# Fitting an antibody to a helix and a strand

How can one protein surface cover nonpolar side chains while also satisfying the charges and backbone groups among them? That is the problem at this site, where a helix lies beside a β-strand in a polymerase beta nucleotidyltransferase domain-containing protein from Ignavibacteria. The binder is an antibody Fv. Nothing here is measured in a lab: the structures and the effects of all substitutions are computed.

Target sequence, possibly one domain of the protein: MKDERLNNIVKILIDKLHPKKLILFGSRGKEVASFNSDYDIAVDTNQISIREKRELKEKIDEIIGLHKFDLVFLKEVEKGFADLIQKTGKVIYER

Starting design: VH: EVQLQQSGAELVKPGASVKLSCTSSGFDYDLYYMQWVKQRPEEGLEWIGRIFFYTGETKYDPKFQGKATITVDTSSNTAYLQLNSLTSEDTALYYCTRQDILETYTLDYWGQGTLVTVSA VL: DIQMTQSPASLSASVGETVTITCRASGNIGYRLSWFQQKQGKSPQLLVYSTDNLEDGVPSRFSGSGSGTQYSLKINSLQPEDFGTYYCQHQYGTPLTFGGGTKLEIK

Here is the predicted structure of the unmutated complex.
């Protein structure tokens, strides 16, 4: 738990989305995290409203400062991309 | 630094229940799985199940459904394994092991094991 | 559920030899395979995670490899402290089943 921002982001995602799965992908989905890496997280959950997504993004933006955060809803993206994330990403939470 | 301390050996009769504990120290956060593993002397390691400390959610190997119940007390950083309806097949060493989700696969801590002996 | 078949069940080798232990999964586990070493009377210890990544403090003579359903642990230049039992475990999804183990004896 060396990355307190990622820790807090994950808690927010679990609390707000009640996901079946969280997957870290991109540079942090590999075992080597780089300095100033962006946060790329995929979530397996039911789709939420645009209002709820906005509120979630605002809460996460308060934490990430100048870092970039990308949240992918696996049920909302093209199947090939979802399959690639699930095949190559690091599963960090699974209900 | 991180230590998992398990409760002491148990000698119990068939049909009874036992509750084992695993207390972690050296950590100050709750995003981790605590897993329980059974080892009979000649059968290797068997995964029993796990609990996610932050949510209390559990998963079990189907073979242990109804046999095992995993719980936590977050105020004491303690996980528990309850084993019901004990038989001679339950005589084994039981390990707890903790894995942080954000340092996944690179932090892996094991308790010292608790021997449960089921004897008439 | 995914079953892990580990071979050989036991193995004798001399110091300085190279040995290989294998695990086969009953389905694709997407590189999510760990290797553990258990010395007699001790708890298991993580050696390799995610197929080919060494845990901190593990000597470089250990290496992991594999893909899909076939995975291996290789120990180069076997040392006396390497004897014990080795287990693989997949982490693709629950249940997180172990292989049957390989008892390595040094002769």
């Amino acid at each position: 738990m060396k990355d307190e921002r990622l820790n807090n982001i994950v808690k927010i995602l679990i609390d707000k989305l009640h996901p079946k799965k969280l997957i870290l992908f991109g540079s942090r989905g590999k075992e080597v995290a780089s300095f100033n890496s962006d946060y790329d997280i995929a979530v397996d959950t039911n789709q939420i409203s645009i209002r709820e997504k906005r509120e979630l993004k605002e809460k996460i933006d308060e934490i990430i400062g100048l870092h970039k955060f990308d949240l992918v809803f696996l049920k909302e993206v093209e199947k090939g991309f979802a399959d690639l994330i699930q095949k190559t990403g690091k599963v960090i939470y699974e209900r | 630094e991180v230590q998992l301390q398990q409760s002491g050996a148990e000698l119990v009769k068939p049909g009874a229940s036992v509750k084992l504990s695993c207390t972690s120290s050296g950590f100050d956060y709750d995003l981790y799985y605590m897993q329980w593993v059974k080892q009979r002397p000649e059968e290797g390691l068997e995964w029993i199940g796990r609990i996610f400390f932050y949510t209390g959610e559990t998963k079990y190997d189907p073979k242990f459904q109804g046999k095992a119940t995993i719980t936590v007390d977050t105020s004491s950083n303690t996980a528990y394994l309850q084993l019901n309806s004990l038989t001679s097949e339950d005589t084994a060493l039981y390990y707890c092991t903790r894995q942080d989700i954000l340092e996944t696969y690179t932090l892996d801590y094991w308790g010292q094991g608790t021997l449960v002996t089921v004897s008439a | 559920d995914i079953q892990m078949t580990q071979s050989p069940a036991s193995l004798s080798a001399s110091v300085g030899e190279t040995v290989t232990i294998t695990c086969r999964a009953s389905g694709n586990i997407g590189y999510r395979l760990s290797w553990f070493q258990q010395k007699q009377g001790k708890s298991p210890q993580l050696l390799v995670y995610s197929t080919d990544n060494l845990e901190d403090g593990v000597p470089s003579r250990f290496s992991g490899s594999g893909s899909g359903t076939q995975y291996s642990l290789k120990i180069n230049s076997l040392q006396p402290e390497d004897f014990g039992t080795y287990y693989c475990q997949h982490q693709y999804g629950t249940p997180l089943t172990f292989g049957g183990g390989t008892k390595l004896e040094i002769k």

The prefixes H: and L: mark the antibody's heavy and light chains, and residues without a prefix belong to the target. Numbering runs sequentially along each chain, not by an antibody scheme. Each mutant is made from the best design so far and compared with it.

## The heavy-chain loops across the site

Q: In CDR-H1, H:Tyr33 hydrogen-bonds to the backbone of Glu94 in the target's strand. What does H:Y33F do?

A: Predicted binding is much weaker, and the mutant has no reliable docking position. Phenylalanine keeps the ring but lacks the hydroxyl, which suggests that the hydrogen bond helps hold the antibody against the strand.

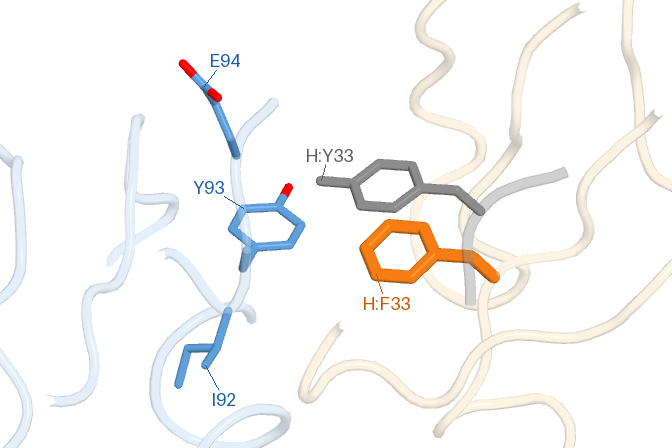
H:Y33F near Ile92, Tyr93 and Glu94, with the old side chain in gray, the new one in orange and target residues in blue. Only one of the repeated predictions is pictured each time, with dashes for its possible hydrogen bonds; the discussion ignores those that don't recur across predictions.

Q: H:Tyr29 has no consistent target contact, while H:Glu57 in CDR-H2 hydrogen-bonds to Tyr93 and lies against Arg95. How do H:Y29M and H:E57Q fare together?

A: The pair is predicted to be very damaging, leaving the complex without a dependable geometry. Glutamine can still hydrogen-bond but lacks the negative charge that may suit nearby Arg95. Either substitution could be responsible, however.

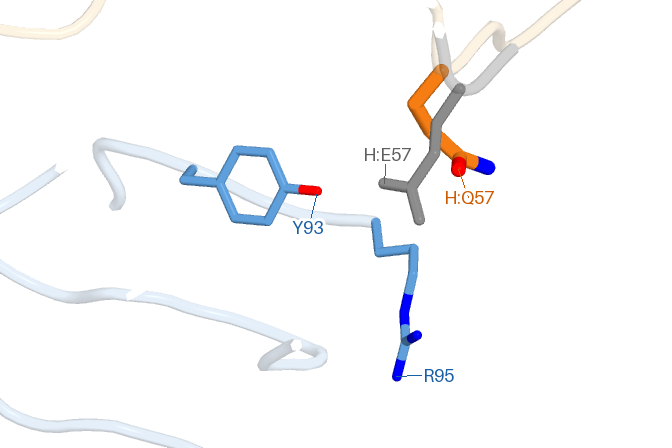
H:E57Q with Tyr93 and Arg95.

Q: H:Leu102 in CDR-H3 rests on Leu6 and Asn7 of the helix. What follows from H:L102G?

A: Predicted affinity is lower, and no clear binding arrangement emerges. Glycine removes the nonpolar side chain and makes the loop more flexible, either of which could loosen its fit. The starting design remains the best so far.

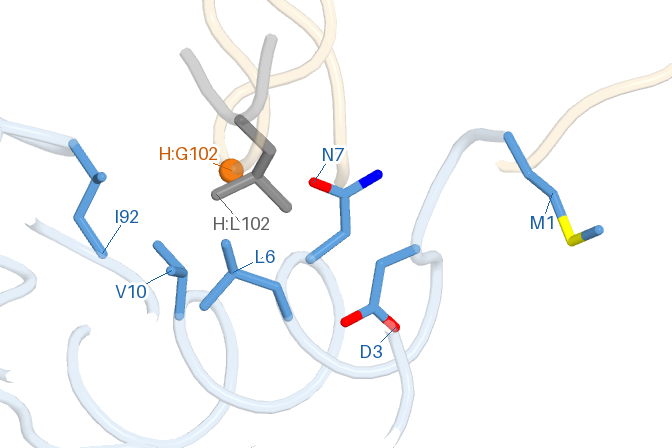
H:L102G with Met1, Asp3, Leu6, Asn7, Val10 and Ile92.

## In and around CDR-H3 and CDR-H1

Q: H:Tyr105, further along CDR-H3, makes no lasting contact with the target. What is the effect of H:Y105N?

A: Predicted binding is improved, and this mutant becomes the best design so far. H:Asn105 makes no lasting contact either, so the contacts do not explain the gain. An effect on loop shape is one possibility.

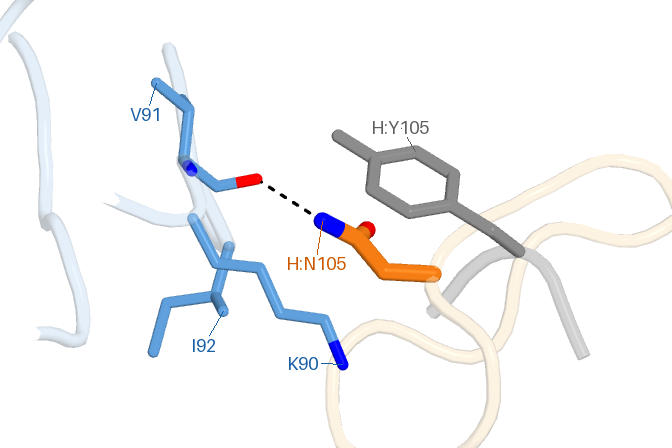
H:Y105N with Lys90, Val91 and Ile92.

Q: In this design H:Tyr29 leans on Lys2. How does H:Y29L compare?

A: Predicted binding is weaker, with the antibody's placement uncertain. Leucine may fit poorly in this part of CDR-H1, but the result does not show that the Lys2 contact itself is needed.

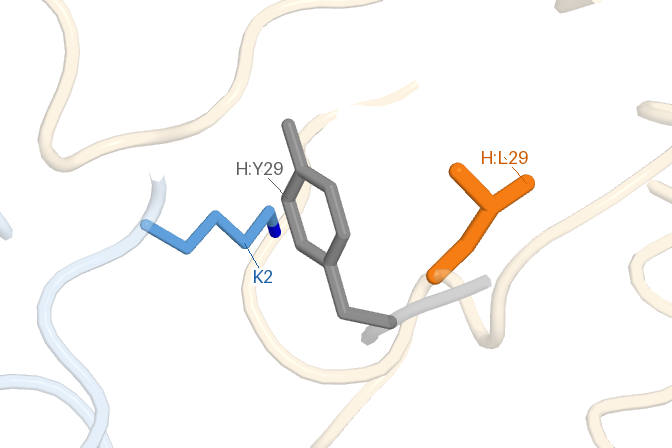
H:Y29L with Lys2.

Q: H:Leu31 sits against Asn7, Val10 and Lys11, and L:Gly30 in CDR-L1 grazes Lys87. What happens with H:L31K plus L:G30K?

A: Predicted affinity is far lower, and the contacts can no longer be assigned with confidence. Each substitution puts a positive charge near a target lysine, and H:L31K also gives up a nonpolar partner for Val10. Both are plausible costs, and this mutant cannot separate them.

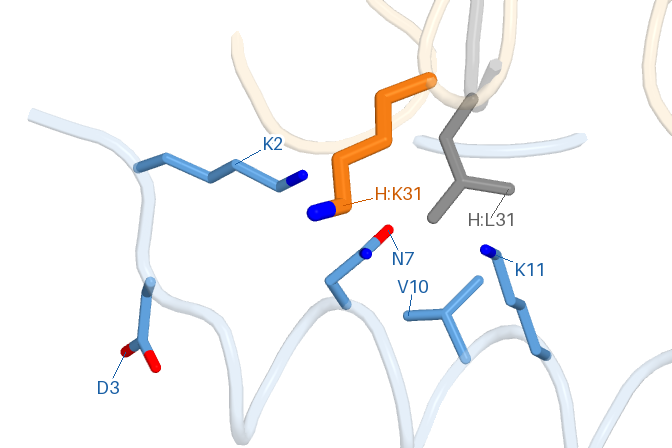
H:L31K with Lys2, Asp3, Asn7, Val10 and Lys11.

Q: H:Tyr33 still bonds to the Glu94 backbone. What does H:Y33R bring?

A: Predicted binding is greatly reduced, with no settled orientation. Arginine can donate hydrogen bonds, but it is flexible and charged. Taken with the phenylalanine result, this suggests that the position favors a hydroxyl held in place by a rigid ring.

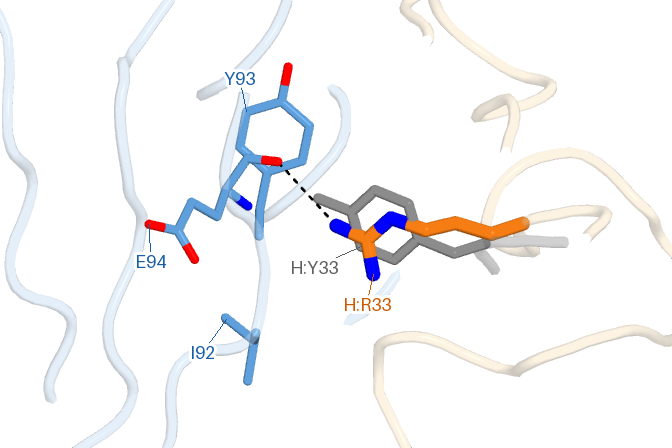
H:Y33R with Ile92, Tyr93 and Glu94.

Q: H:Asn105 has no regular partner on the target. What comes of lengthening it with H:N105Q?

A: The substitution is predicted to be tolerated, leaving binding about the same. Glutamine also lacks a regular partner, so amide length seems to matter little here. The best design so far keeps asparagine.

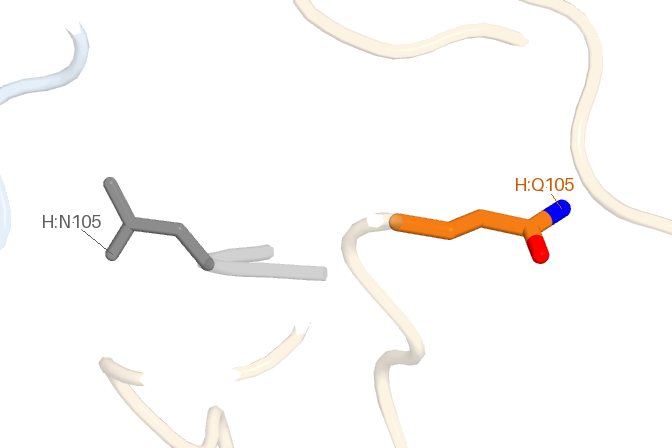
H:N105Q, with no target residue close enough to draw.

## CDR-H2 and its neighboring loops

Q: H:Tyr54 lies against Lys11 and Asp15 on the helix and hydrogen-bonds to Asp15. How does H:Y54S fare?

A: Predicted binding is much weaker, and no trustworthy complex results. Serine has a hydroxyl too, but it is probably too short to reach Asp15 and offers no ring to cover the lysine's hydrocarbon chain.

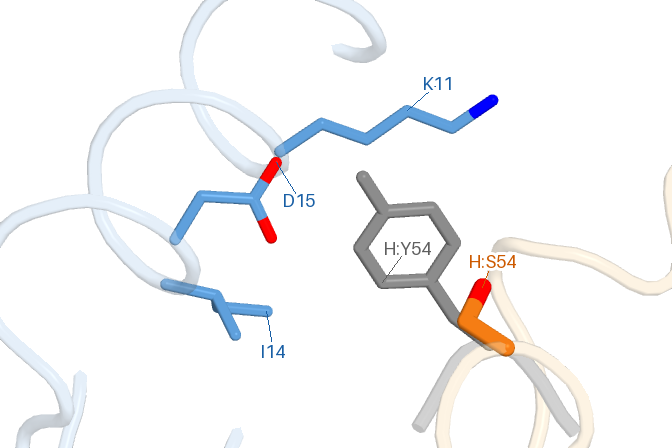
H:Y54S with Lys11, Ile14 and Asp15.

Q: H:Asp30 forms a salt bridge with Lys11, and H:Leu102 contacts Leu6 and Asn7. What do H:D30L and H:L102Y do together?

A: They are predicted to be severely damaging, and the docking becomes uncertain. Leucine cannot form the salt bridge, and tyrosine may crowd the helix. Their separate shares are unknown.

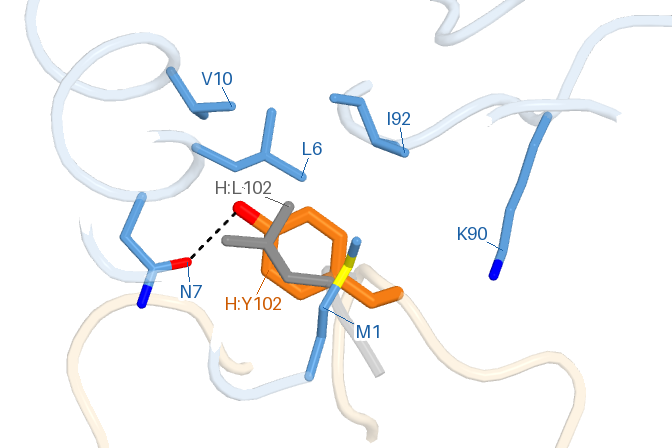
H:L102Y with Met1, Leu6, Asn7, Val10, Lys90 and Ile92.

Q: H:Leu31 covers Asn7, Val10 and Lys11, while H:Glu57 bonds to Tyr93 and touches Arg95. What is expected of H:L31V with H:E57G?

A: Predicted affinity is much lower, with no well-defined placement. Valine has less reach than leucine, and glycine has no side chain to offer Tyr93 or Arg95. The loss could arise at the helix, the strand or both.

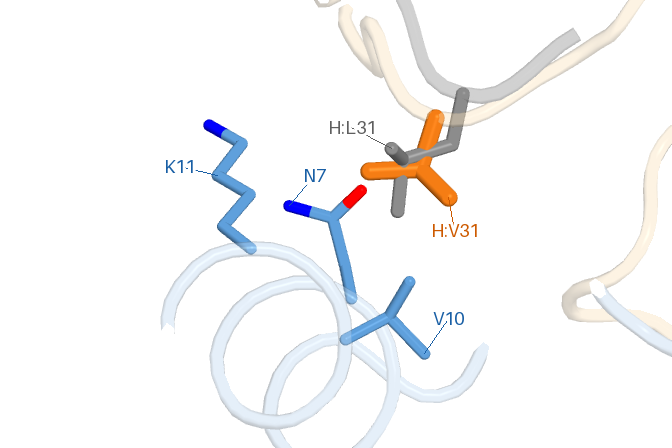
H:L31V with Asn7, Val10 and Lys11.

Q: H:Lys59 hydrogen-bonds to the backbone of Arg95, the target's last residue. What does the charge reversal H:K59E do?

A: Predicted binding is sharply reduced, and the geometry is unresolved. Glutamate cannot donate a hydrogen bond as lysine does, and it may be repelled by nearby Glu94.

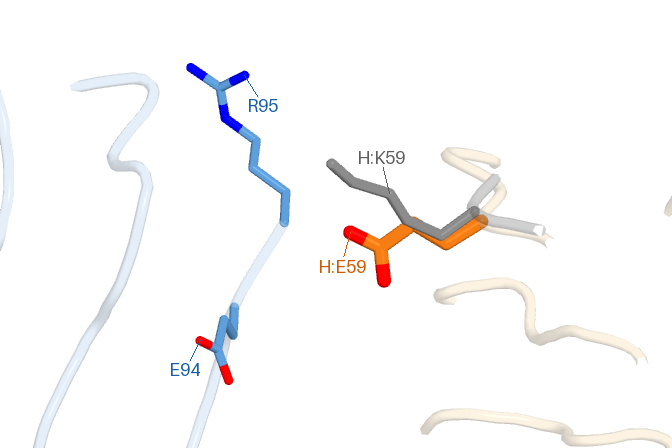
H:K59E with Glu94 and Arg95.

Q: H:Tyr54 still touches Lys11 and bonds to Asp15. How does the nonpolar substitution H:Y54I compare?

A: Again predicted binding is far weaker, without a credible docked arrangement. Isoleucine supplies hydrocarbon but no partner for Asp15. Since neither serine nor isoleucine substitutes well, tyrosine's combination of reach, flat surface and hydroxyl probably matters.

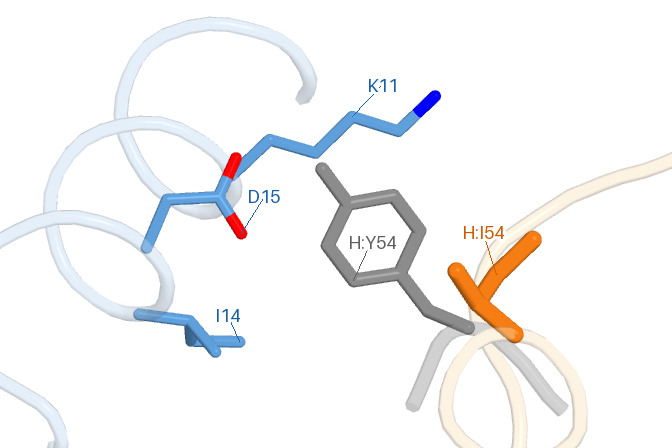
H:Y54I with Lys11, Ile14 and Asp15.

Q: H:Glu103 in CDR-H3 hydrogen-bonds to Lys90 through its own backbone. What follows from H:E103W?

A: Predicted affinity is far lower, and the antibody finds no definite position. Tryptophan has the same backbone groups, so the contact alone does not explain this. Its bulk may displace the loop, or the acid may be useful near Lys2 and Lys90. H:Y105N remains the only substitution carried forward.

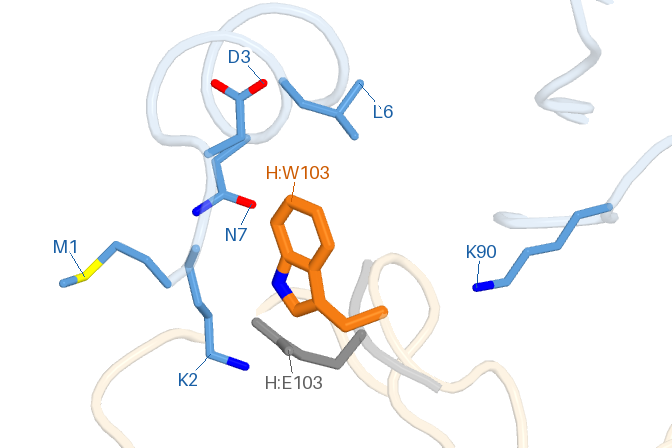
H:E103W with Met1, Lys2, Asp3, Leu6, Asn7 and Lys90.

## The light chain and the heavy loops beside it

Q: L:Tyr31 in CDR-L1 only brushes Lys87, and L:Pro95 in CDR-L3 has no consistent target contact. What do L:Y31S and L:P95L do together?

A: Predicted binding is stronger, and both enter the best design so far. Neither new residue holds a contact, but others shift. H:Asp30 now lies against Lys11 and H:Leu102 against Ile92, while H:Tyr29 leaves Lys2. L:Arg32 loses a hydrogen bond to the Gln86 backbone and approaches the like-charged Lys90. These mixed changes suggest an indirect adjustment of the fit, which cannot be credited to either substitution alone.

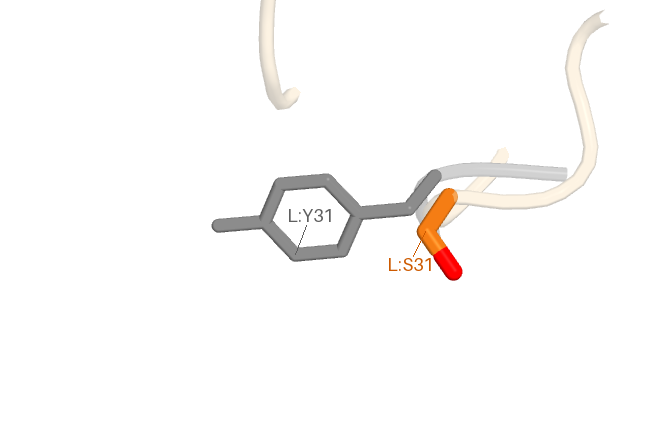
L:Y31S, with no target residue close enough to draw.

Q: H:Leu102 now touches Leu6, Asn7 and Ile92, and its backbone bonds to Lys90. How does its isomer fare in H:L102I?

A: Predicted binding is reduced. Isoleucine keeps Leu6, Asn7 and the backbone bond, but touches Val10 instead of Ile92. Elsewhere, a salt bridge from H:Asp100 to Lys2 disappears and L:Arg32 moves off Lys90. Leucine's branching, further from the backbone, may be better suited to spanning helix and strand.

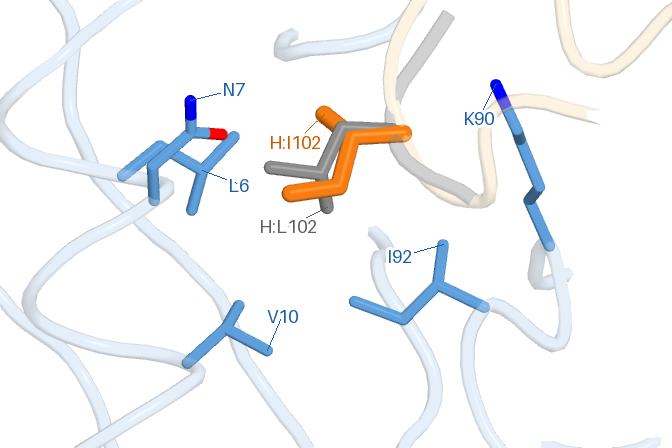
H:L102I with Leu6, Asn7, Val10, Lys90 and Ile92.

Q: Neither H:Tyr29 nor L:Gly30 now has a persistent target contact. What is the effect of H:Y29S with L:G30N?

A: The pair is predicted to be advantageous and is carried forward. H:Ser29 just reaches Asn7, and L:Asn30 grazes Lys87. H:Lys59 gains a salt bridge with Glu94, and L:Arg32 leaves Lys90 and hydrogen-bonds to the Gly89 backbone, while H:Asp30 loses its packing against Lys11. Better pairing of these polar groups may explain the gain, though neither substitution is isolated. Evidently a favorable design need not have tyrosine at H:29.

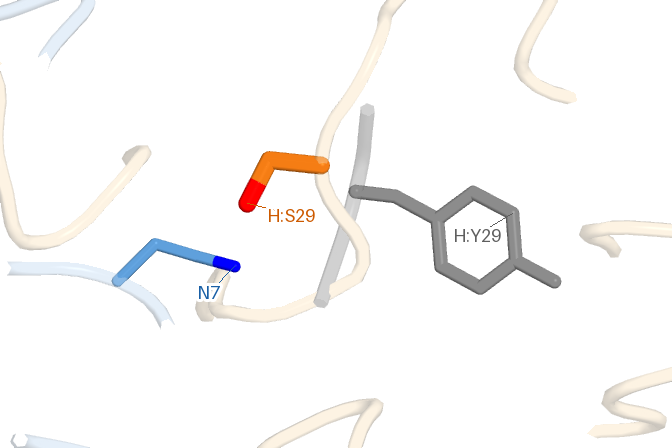
H:Y29S with Asn7.

Q: H:Tyr33 retains its bond to the Glu94 backbone. What does H:Y33F do in this background?

A: Predicted affinity is lower, so tyrosine stays. This time the complex remains defined, with H:Phe33 resting on Tyr93 and the hydrogen bond gone. The drop is smaller than in the starting design, perhaps because other contacts now help to hold the antibody in place.

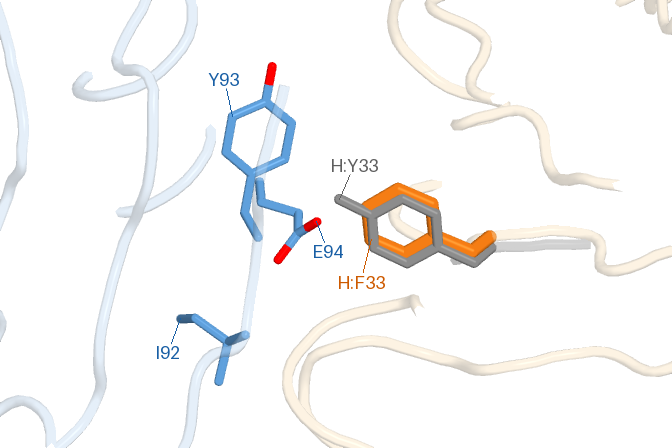
H:Y33F with Ile92, Tyr93 and Glu94.

## The whole interface

The best design overall carries H:Y29S, H:Y105N, L:G30N, L:Y31S and L:P95L. Its predicted binding is much stronger than that of the starting design, although the modelled interface is only moderately certain.

Final design: VH: EVQLQQSGAELVKPGASVKLSCTSSGFDSDLYYMQWVKQRPEEGLEWIGRIFFYTGETKYDPKFQGKATITVDTSSNTAYLQLNSLTSEDTALYYCTRQDILETNTLDYWGQGTLVTVSA VL: DIQMTQSPASLSASVGETVTITCRASGNINSRLSWFQQKQGKSPQLLVYSTDNLEDGVPSRFSGSGSGTQYSLKINSLQPEDFGTYYCQHQYGTLLTFGGGTKLEIK

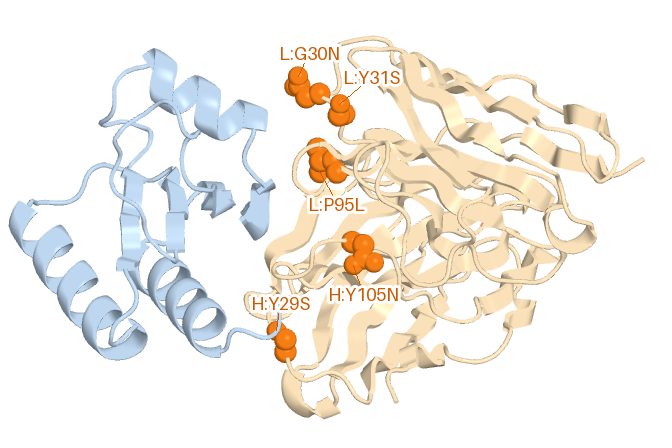
The final complex, with the target in pale blue, the binder in pale orange and side chains that differ from the start as orange spheres.

Along the helix, the predictions favor leucine at H:102 against Leu6 and Asn7, and tyrosine at H:54 to cover Lys11 and Ile14 while bonding to Asp15. They also favor keeping the acid at H:30 for Lys11 and the leucine at H:31 for Val10, though these are changed only in double mutants.

Along the strand and the chain's end, they favor hydrogen-bond partners for the target's backbone: tyrosine at H:33 for Glu94, and lysine at H:59 for Arg95, where it also pairs with the Glu94 side chain. H:Glu103 is preferred to tryptophan beside Lys90, and H:Glu57 appears suited to Tyr93 and Arg95, on evidence from double mutants only.

Other contacts in the final model are untested by substitution. H:Phe52 covers Ile14 and Tyr93, and H:Ile101 covers Ile92. H:Arg50 and L:Thr94 bond to Glu94, and L:Arg32 to the backbones of Gln86, Lys87 and Gly89.

The predictions argue against removing the hydroxyl at H:33, replacing the tyrosine at H:54, reversing the charge at H:59, reshaping the leucine at H:102 and probably adding lysines beside the target's own. They favor keeping these central contacts and varying the positions that touch the target little or not at all, where every favorable mutant includes a tyrosine replaced by a smaller polar residue.